# Reading an antibody interface on an LTXXQ motif protein

The antibody Fv studied here covers a mostly helical surface of an LTXXQ motif family protein from Flavobacteriales, where charged side chains alternate with small greasy patches. All structures and binding effects described here come from computer prediction, with no laboratory test behind them.

Target: MKKIIITLLFLAISFNSFSQKQKRGKHIKALKIAFITERLDLTTEEAEQFWPVYNAFETQRESLRKESRELRRGLDIETISDKEANDLVNSLISLENKRHSIQTNQIKDLLKVLPAKKIILLKATEDAFNKRMFEEMKKRKEQFRKNKP

Starting design: VH: DVQLQESGPSLVKPSQTLSLTCSVTGDSISFIIWSWIRKFPGNRLEYMGYVLYRGRTDYNPSLKSRISITRDTSKNQYYLDLNSVTTEDTATYYCANLWDFYWGQGTLVTVSA VL: DIVLTQSPATLSVTPGNSVSLSCRASQSIDAALHWYQQKSHESPRLLIKYATMLESGIPSRFRGRGRGTRFRLSINSVETEDFGMYFCQQQEELLFTFGGGTKLEIK

Here is the predicted structure of the unmutated complex.
Amino acid sequence: MKKIIITLLFLAISFNSFSQKQKRGKHIKALKIAFITERLDLTTEEAEQFWPVYNAFETQRESLRKESRELRRGLDIETISDKEANDLVNSLISLENKRHSIQTNQIKDLLKVLPAKKIILLKATEDAFNKRMFEEMKKRKEQFRKNKP
Amino acid sequence: DVQLQESGPSLVKPSQTLSLTCSVTGDSISFIIWSWIRKFPGNRLEYMGYVLYRGRTDYNPSLKSRISITRDTSKNQYYLDLNSVTTEDTATYYCANLWDFYWGQGTLVTVSA
Amino acid sequence: DIVLTQSPATLSVTPGNSVSLSCRASQSIDAALHWYQQKSHESPRLLIKYATMLESGIPSRFRGRGRGTRFRLSINSVETEDFGMYFCQQQEELLFTFGGGTKLEIK
Repeated sequence: MKKIIITLLFLAISFNSFSQKQKRGKHIKALKIAFITERLDLTTEEAEQFWPVYNAFETQRESLRKESRELRRGLDIETISDKEANDLVNSLISLENKRHSIQTNQIKDLLKVLPAKKIILLKATEDAFNKRMFEEMKKRKEQFRKNKP
Repeated sequence: DVQLQESGPSLVKPSQTLSLTCSVTGDSISFIIWSWIRKFPGNRLEYMGYVLYRGRTDYNPSLKSRISITRDTSKNQYYLDLNSVTTEDTATYYCANLWDFYWGQGTLVTVSA
Repeated sequence: DIVLTQSPATLSVTPGNSVSLSCRASQSIDAALHWYQQKSHESPRLLIKYATMLESGIPSRFRGRGRGTRFRLSINSVETEDFGMYFCQQQEELLFTFGGGTKLEIK
């Protein structure tokens, strides 16, 4: 019952307007916050210092993802010039360097507010969250197929 | 280091087209978004629009009928054309990359008879 | 189209006192908000990026807070070099926008 309702809700969001995309994003973000808070066993003081840092770096990652998408939008490898191709390769290298810098700077800033053990645990927790979200989406697709035919 | 430099006329007559060039120099080909911003004498900043490396543009609605932003990636330059200027277009014009927070030095353009 | 409303328009302060500047977005922009200082005849100077991240070389008396639609820039113990214009800028949408600015002036 609950999984079918969630699956139908997800379908409605997928076919609906831009505002439904924002609503879905809020739910995923709330789940991530709860998952990280529980797994890292954050104290109140740790959470107050952790989340502003974490949120700033996540927004920076989102900005980098937008930049990467715009770089590749409408790309047709068969028609670009050698000059444009070379420039795009250099831009991809620059984007990768930015991704690396964001990661290392986040670790450095988080060390100011968390023990190193919790920073190591954060990486594992993020991986576990992403894996769980991937498996949940896979389950929703299978439930949708079974219900449809 | 990445540097942006505006160039073009400092005086333009009303009804003419204001044309500016931004020259990008330095060691980085990370410029994907190429923007123009202006500051009015009252210290208000206005984001005029952008062109993406691959040619897509979008403009501030207040300027949409008069503005064109183009680029020449072979020269590492991008351009502003603002048609049918009036004295209200007098401003300091900046080119910028606001993804990496680089600003040009700005160039004052006065629109006067 | 994301509108940023800054308040107050002008803020008079005696050096040594602390101030807080407000920026409000017409819709959620998460942490995609940046703060700039601009003095006469200069390009804007980045102070805070992504709502809370202090830019390298900016004094620690500057602090950014907020997320979503409500943001604040705090200056602890204002110094004489801090007077000038302050702008917020959003990066949530590709067509960026600036707030109307807050003028920080000596009382």

Numbering runs sequentially along each chain. Every candidate is built on the best design so far, called the baseline, and compared with it.

## Greasy patches and salt bridges

What does heavy-chain I32M do in CDR-H1?

Prediction: The candidate scores far below the baseline. Ile32 rests against the target's Glu67 and Leu71, whereas with methionine the model finds no reliable placement for the antibody. A compact, branched side chain may fit here better than a long, flexible one.

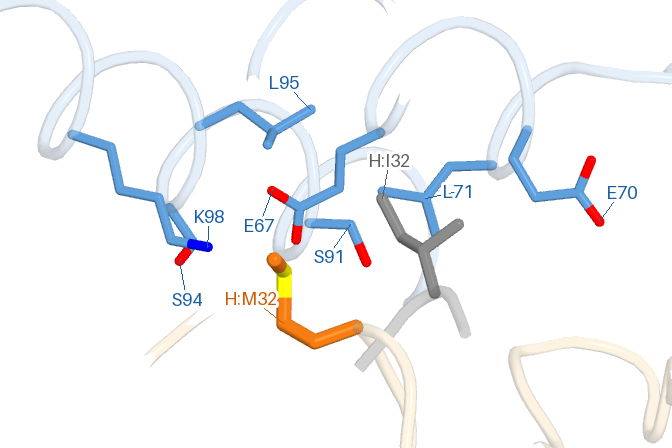
Heavy-chain I32M near target Glu67 and Leu71, with the old side chain gray, the new one orange and target residues blue. In every panel, a dashed line is a polar contact in that particular model; the text goes by what most predictions agree on, which may be fewer bonds.

How do light-chain D30S and Y50Q fare together?

Prediction: Binding becomes much less likely, by the model. Asp30 in CDR-L1 pairs with target Lys29, and Tyr50 in CDR-L2 covers target Ala56, Thr59, Gln60 and Ser63. The candidate gives up both a charge and a broad ring, and has no dependable pose. Either loss could be responsible.

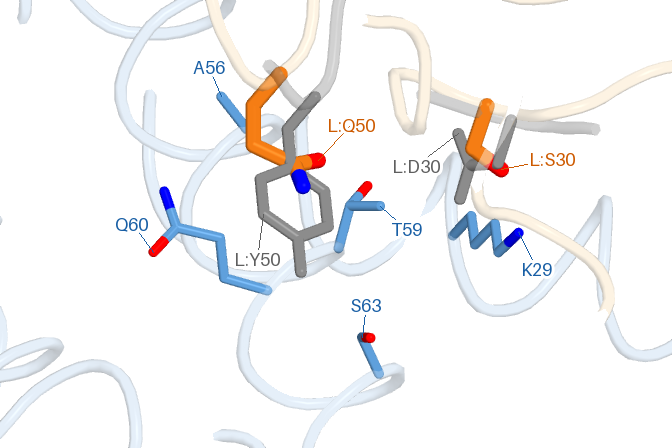
Light-chain D30S and Y50Q with target Lys29, Ala56, Thr59, Gln60 and Ser63.

What about heavy-chain R56Q with D100E?

Prediction: Predicted affinity decreases sharply. Arg56 in CDR-H2 forms a salt bridge with target Glu70, and Asp100 in CDR-H3 forms one with target Lys98. Glutamine removes the first charge, while glutamate lengthens the second side chain near the target's acidic Glu67. Both could hurt, but the candidate's pose is too uncertain to tell.

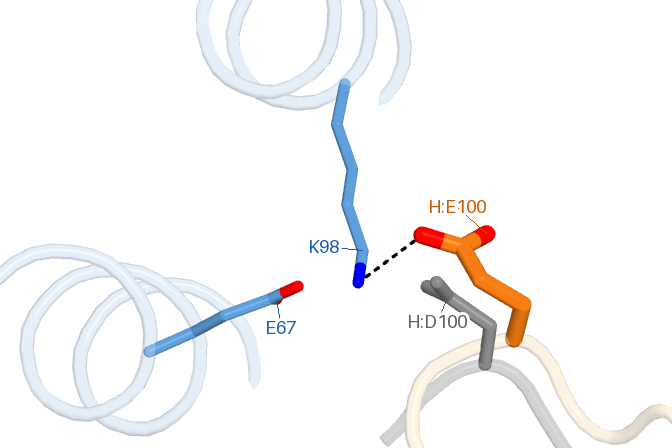
Heavy-chain D100E with target Glu67 and Lys98.

How does heavy-chain S30E compare?

Prediction: It comes out far behind. Ser30 only grazes target Ser91 and Ser94, so lost contacts hardly explain why the complex no longer models convincingly. Glutamate may be too large, or unwelcome near the target's Asp87.

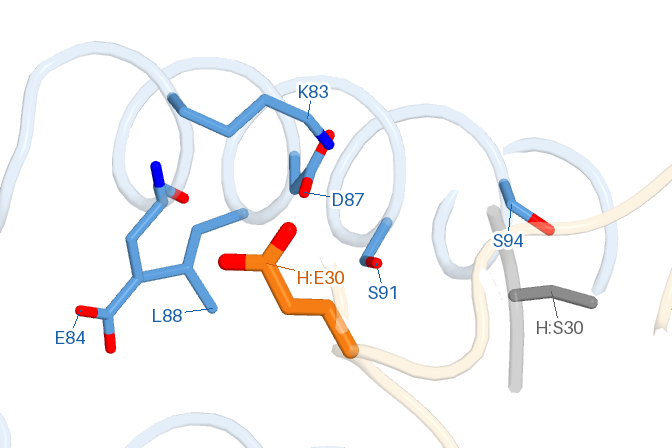
Heavy-chain S30E, overlaid on the baseline pose, with target Asp87, Ser91 and Ser94.

What happens with heavy-chain R54P and light-chain M53Y?

Prediction: The pair scores well below the baseline, with no trustworthy pose. Arg54 in CDR-H2 hydrogen-bonds to the backbone of target Arg73 and Gly74, touches Leu75 and pairs with Glu84. Proline offers neither that reach nor that charge. Tyrosine might also crowd the spot where Met53 meets target Ala56 and Phe57.

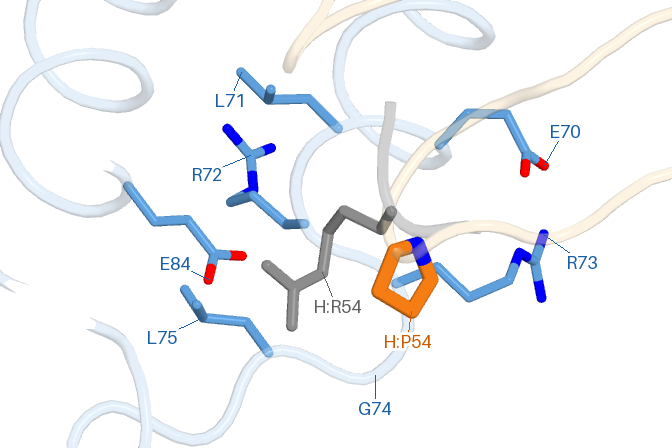
Heavy-chain R54P, overlaid on the baseline pose, with target Arg73, Gly74, Leu75 and Glu84.

## CDR-L2 and the heavy-chain loops

How do heavy-chain W99Q and light-chain M53L perform?

Prediction: This candidate comes out ahead and becomes the baseline. Trp99 in CDR-H3 lies against target Lys66 and Glu67, while the smaller, polar glutamine keeps only Glu67. Leu53 preserves methionine's contacts with target Ala56 and Phe57. Elsewhere, light-chain Thr52 gains a hydrogen bond to the backbone of target Pro52, and heavy-chain Ile29 and Leu52 lose contacts. The benefit cannot be assigned to either change alone.

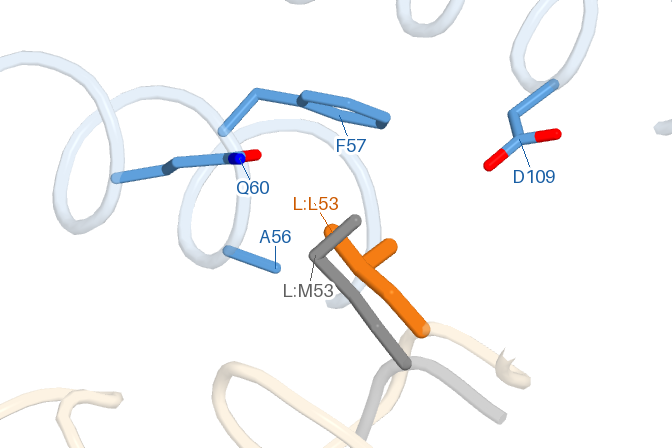
Light-chain M53L with target Ala56 and Phe57.

What is the effect of heavy-chain R54E?

Prediction: A large decrease in predicted affinity follows. In this baseline, Arg54 forms a salt bridge with target Glu84. Reversing its charge probably turns attraction into repulsion, and the model cannot settle on a complex.

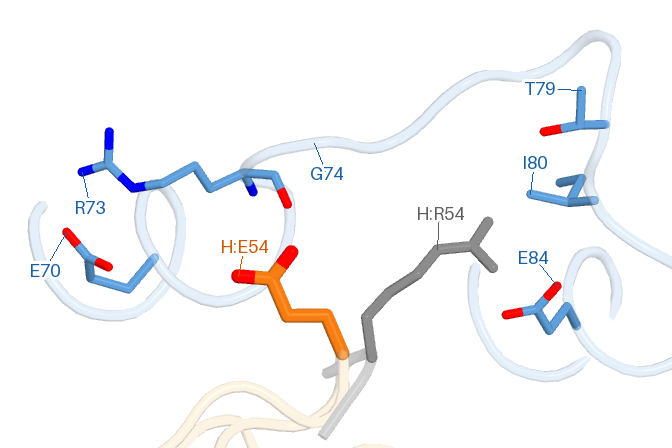
Heavy-chain R54E, overlaid on the baseline pose, with target Arg73, Gly74 and Glu84.

Where do heavy-chain I29K and S30N leave the design?

Prediction: It is far less likely to bind, by the model. Ile29 has no consistent target contact here, and Ser30 merely brushes target Asp87. These sparse contacts do not explain why the candidate lacks a reliable pose.

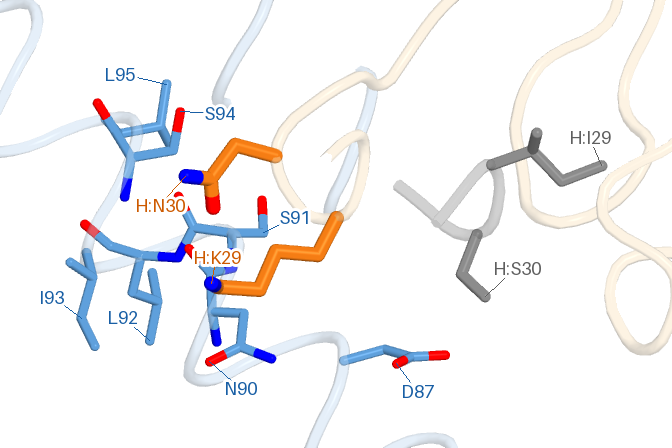
Heavy-chain I29K and S30N, overlaid on the baseline pose, with target Asp87, Asn90 and Ser91.

What does light-chain T52V do in CDR-L2?

Prediction: Predicted affinity increases, and the change is carried forward. Valine resembles threonine in shape but has a methyl in place of the hydroxyl. It trades the hydrogen bond to target Pro52 for nonpolar contact with that residue, which plausibly suits the proline ring. The gain comes despite light-chain Ala31 losing a backbone hydrogen bond to target Thr59.

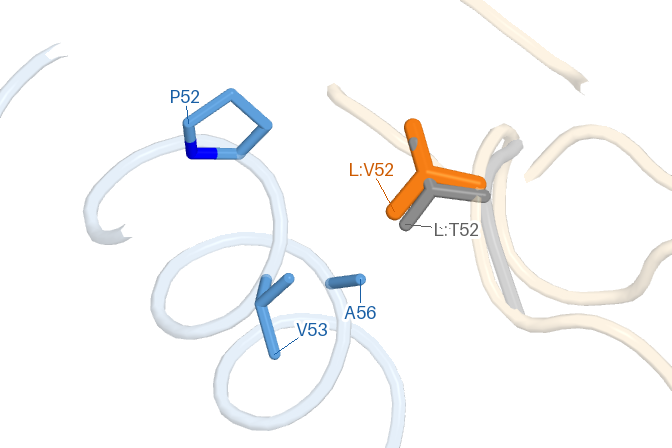
Light-chain T52V with target Pro52, Val53 and Ala56.

## Around Glu70 and the adjoining target loop

How does heavy-chain I33F fare in CDR-H1?

Prediction: It scores above the baseline and replaces it. Ile33 touches target Leu71, whereas phenylalanine lies against Glu67 and Glu70, perhaps covering their carbon stems. Its neighbours adjust too: heavy-chain Tyr50 gains a hydrogen bond to Glu70, Leu52 regains contact with it, and Tyr53 reaches Leu71. Together these seem to outweigh heavy-chain Phe31 leaving target Asp87 and Leu88.

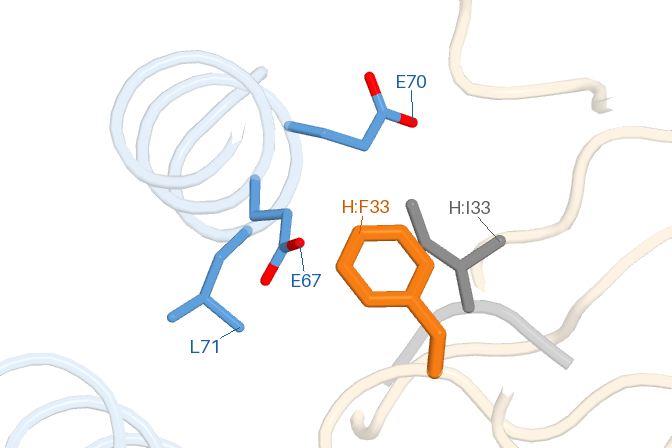
Heavy-chain I33F with target Glu67, Glu70 and Leu71.

What comes of heavy-chain R54E with G55R?

Prediction: The candidate falls far behind. Arg54 now donates hydrogen bonds to the backbone of target Arg73 and Gly74, a role glutamate's side chain cannot fill. Gly55 has no regular target contact, and an arginine there does not restore a credible pose.

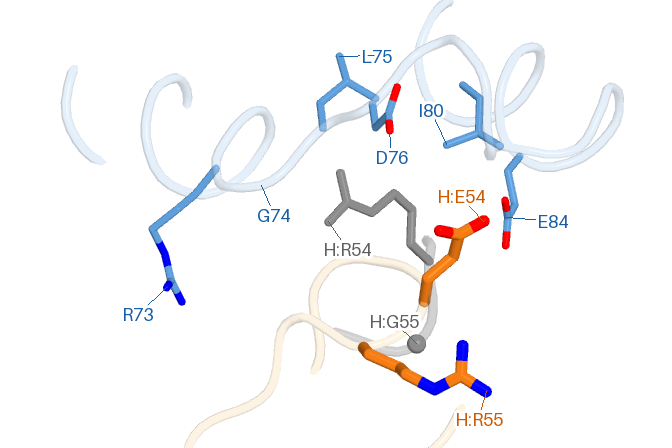
Heavy-chain R54E and G55R, overlaid on the baseline pose, with target Arg73, Gly74 and Glu84.

How about heavy-chain I29K with L52I?

Prediction: The candidate scores about level, so the baseline stays. Lys29, like isoleucine, only skims the target near Asn90. Ile52 keeps leucine's contact with target Glu70 and adds Leu71. Heavy-chain Arg54 gives up its hydrogen bond to target Arg73 but gains Ile80 and Glu84 as partners, so gains and losses may cancel.

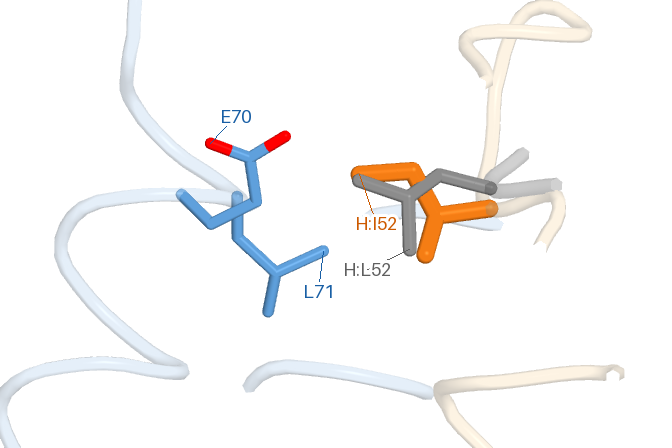
Heavy-chain L52I with target Glu70 and Leu71.

What do heavy-chain R54E and light-chain L94Y do together?

Prediction: Modelled affinity decreases steeply, and no clear pose emerges. Arg54's hydrogen bonds to the target loop are again removed, while Leu94 in CDR-L3, which leans on target Glu70, becomes bulkier. R54E alone causes a similar fall in an earlier baseline, so this says little about tyrosine.

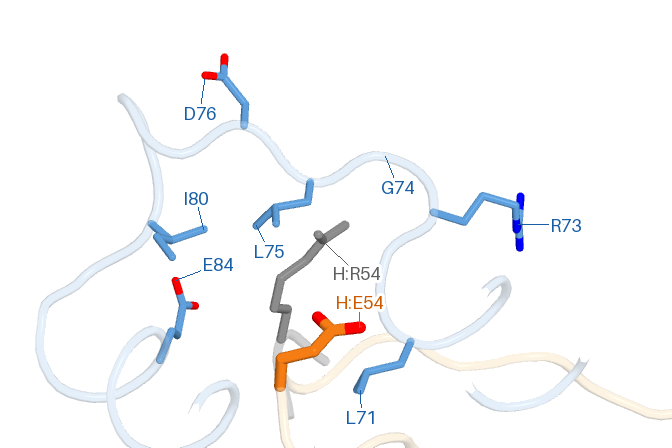
Heavy-chain R54E, overlaid on the baseline pose, with target Arg73, Gly74 and Glu84.

## CDR-L1 beside Thr59

How do heavy-chain I32T and light-chain A31H compare?

Prediction: They score below the baseline. Ile32 now sits against target Ser91 and Leu95, while the more polar threonine just brushes Leu71. His31 touches target Asn55, Ala56 and Thr59 but lacks the backbone hydrogen bond to Thr59 that Ala31 makes in this baseline. Heavy-chain Tyr50 and Leu52 also lose Glu70. Either change could drive the decline.

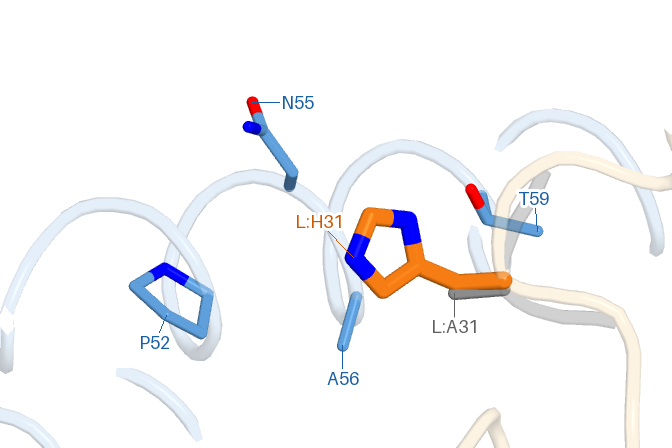
Light-chain A31H with target Asn55, Ala56 and Thr59.

What results from heavy-chain D100G with light-chain A31G?

Prediction: The design is less likely to bind, by the model. Gly100 loses the salt bridge to target Lys98, and Gly31 makes only glancing contact with Thr59. Heavy-chain Tyr50 also loses its hydrogen bond to target Glu70. Lost contacts and more flexible loops may both contribute.

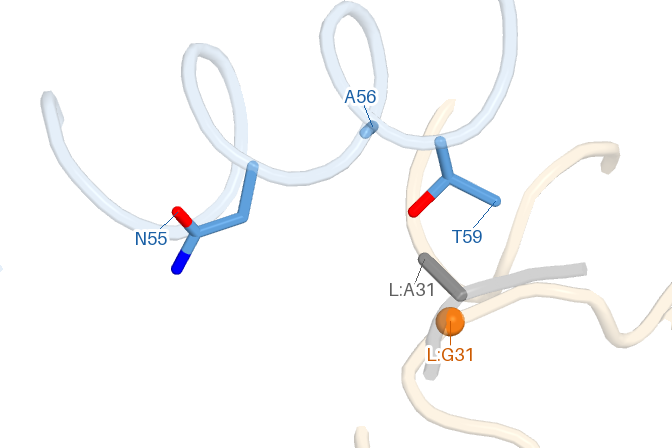
Light-chain A31G with target Asn55, Ala56 and Thr59.

## The interface as a whole

The best design combines heavy-chain I33F and W99Q with light-chain T52V and M53L. It comes out far ahead of the start in the prediction, with a confidently modelled interface.

Final design: VH: DVQLQESGPSLVKPSQTLSLTCSVTGDSISFIFWSWIRKFPGNRLEYMGYVLYRGRTDYNPSLKSRISITRDTSKNQYYLDLNSVTTEDTATYYCANLQDFYWGQGTLVTVSA VL: DIVLTQSPATLSVTPGNSVSLSCRASQSIDAALHWYQQKSHESPRLLIKYAVLLESGIPSRFRGRGRGTRFRLSINSVETEDFGMYFCQQQEELLFTFGGGTKLEIK

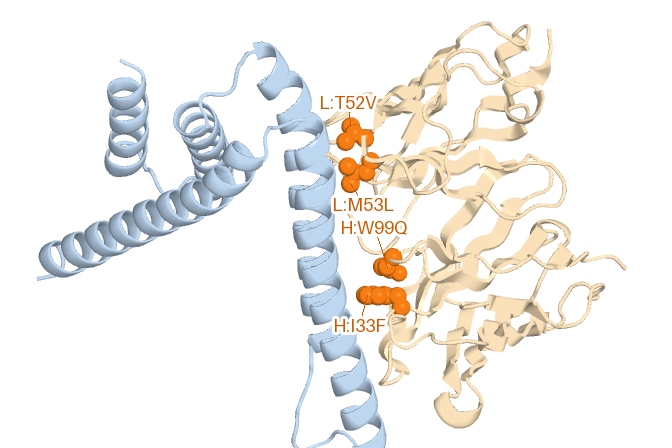
The final complex, with the target pale blue, the binder pale orange and side chains that differ from the start as orange spheres.

On the heavy chain, the predictions favor branched, nonpolar Ile32 against target Ser91 and Leu95, and aromatic Phe33 across Glu67 and Glu70. Tyr50 and Leu52 add contacts to Glu70, Tyr53 covers Leu71 and Leu88, and Gln99 meets Glu67. Arg54 supplies a long, positive hydrogen-bond donor for the target loop, and acidic Asp100 pairs with Lys98.

On the light chain, they favor nonpolar Val52 and Leu53 against target Pro52, Ala56 and Phe57. The preferred design also keeps small Ala31 and aromatic Tyr50 at Thr59, with acidic Asp30 and Glu92 facing target Lys29 and Lys66.

The clearest things to avoid, by the model, are heavy-chain glutamate at position 30 or 54 and methionine at 32. Removing salt bridges or the light-chain Tyr50 ring also looks risky, although that evidence comes from paired changes.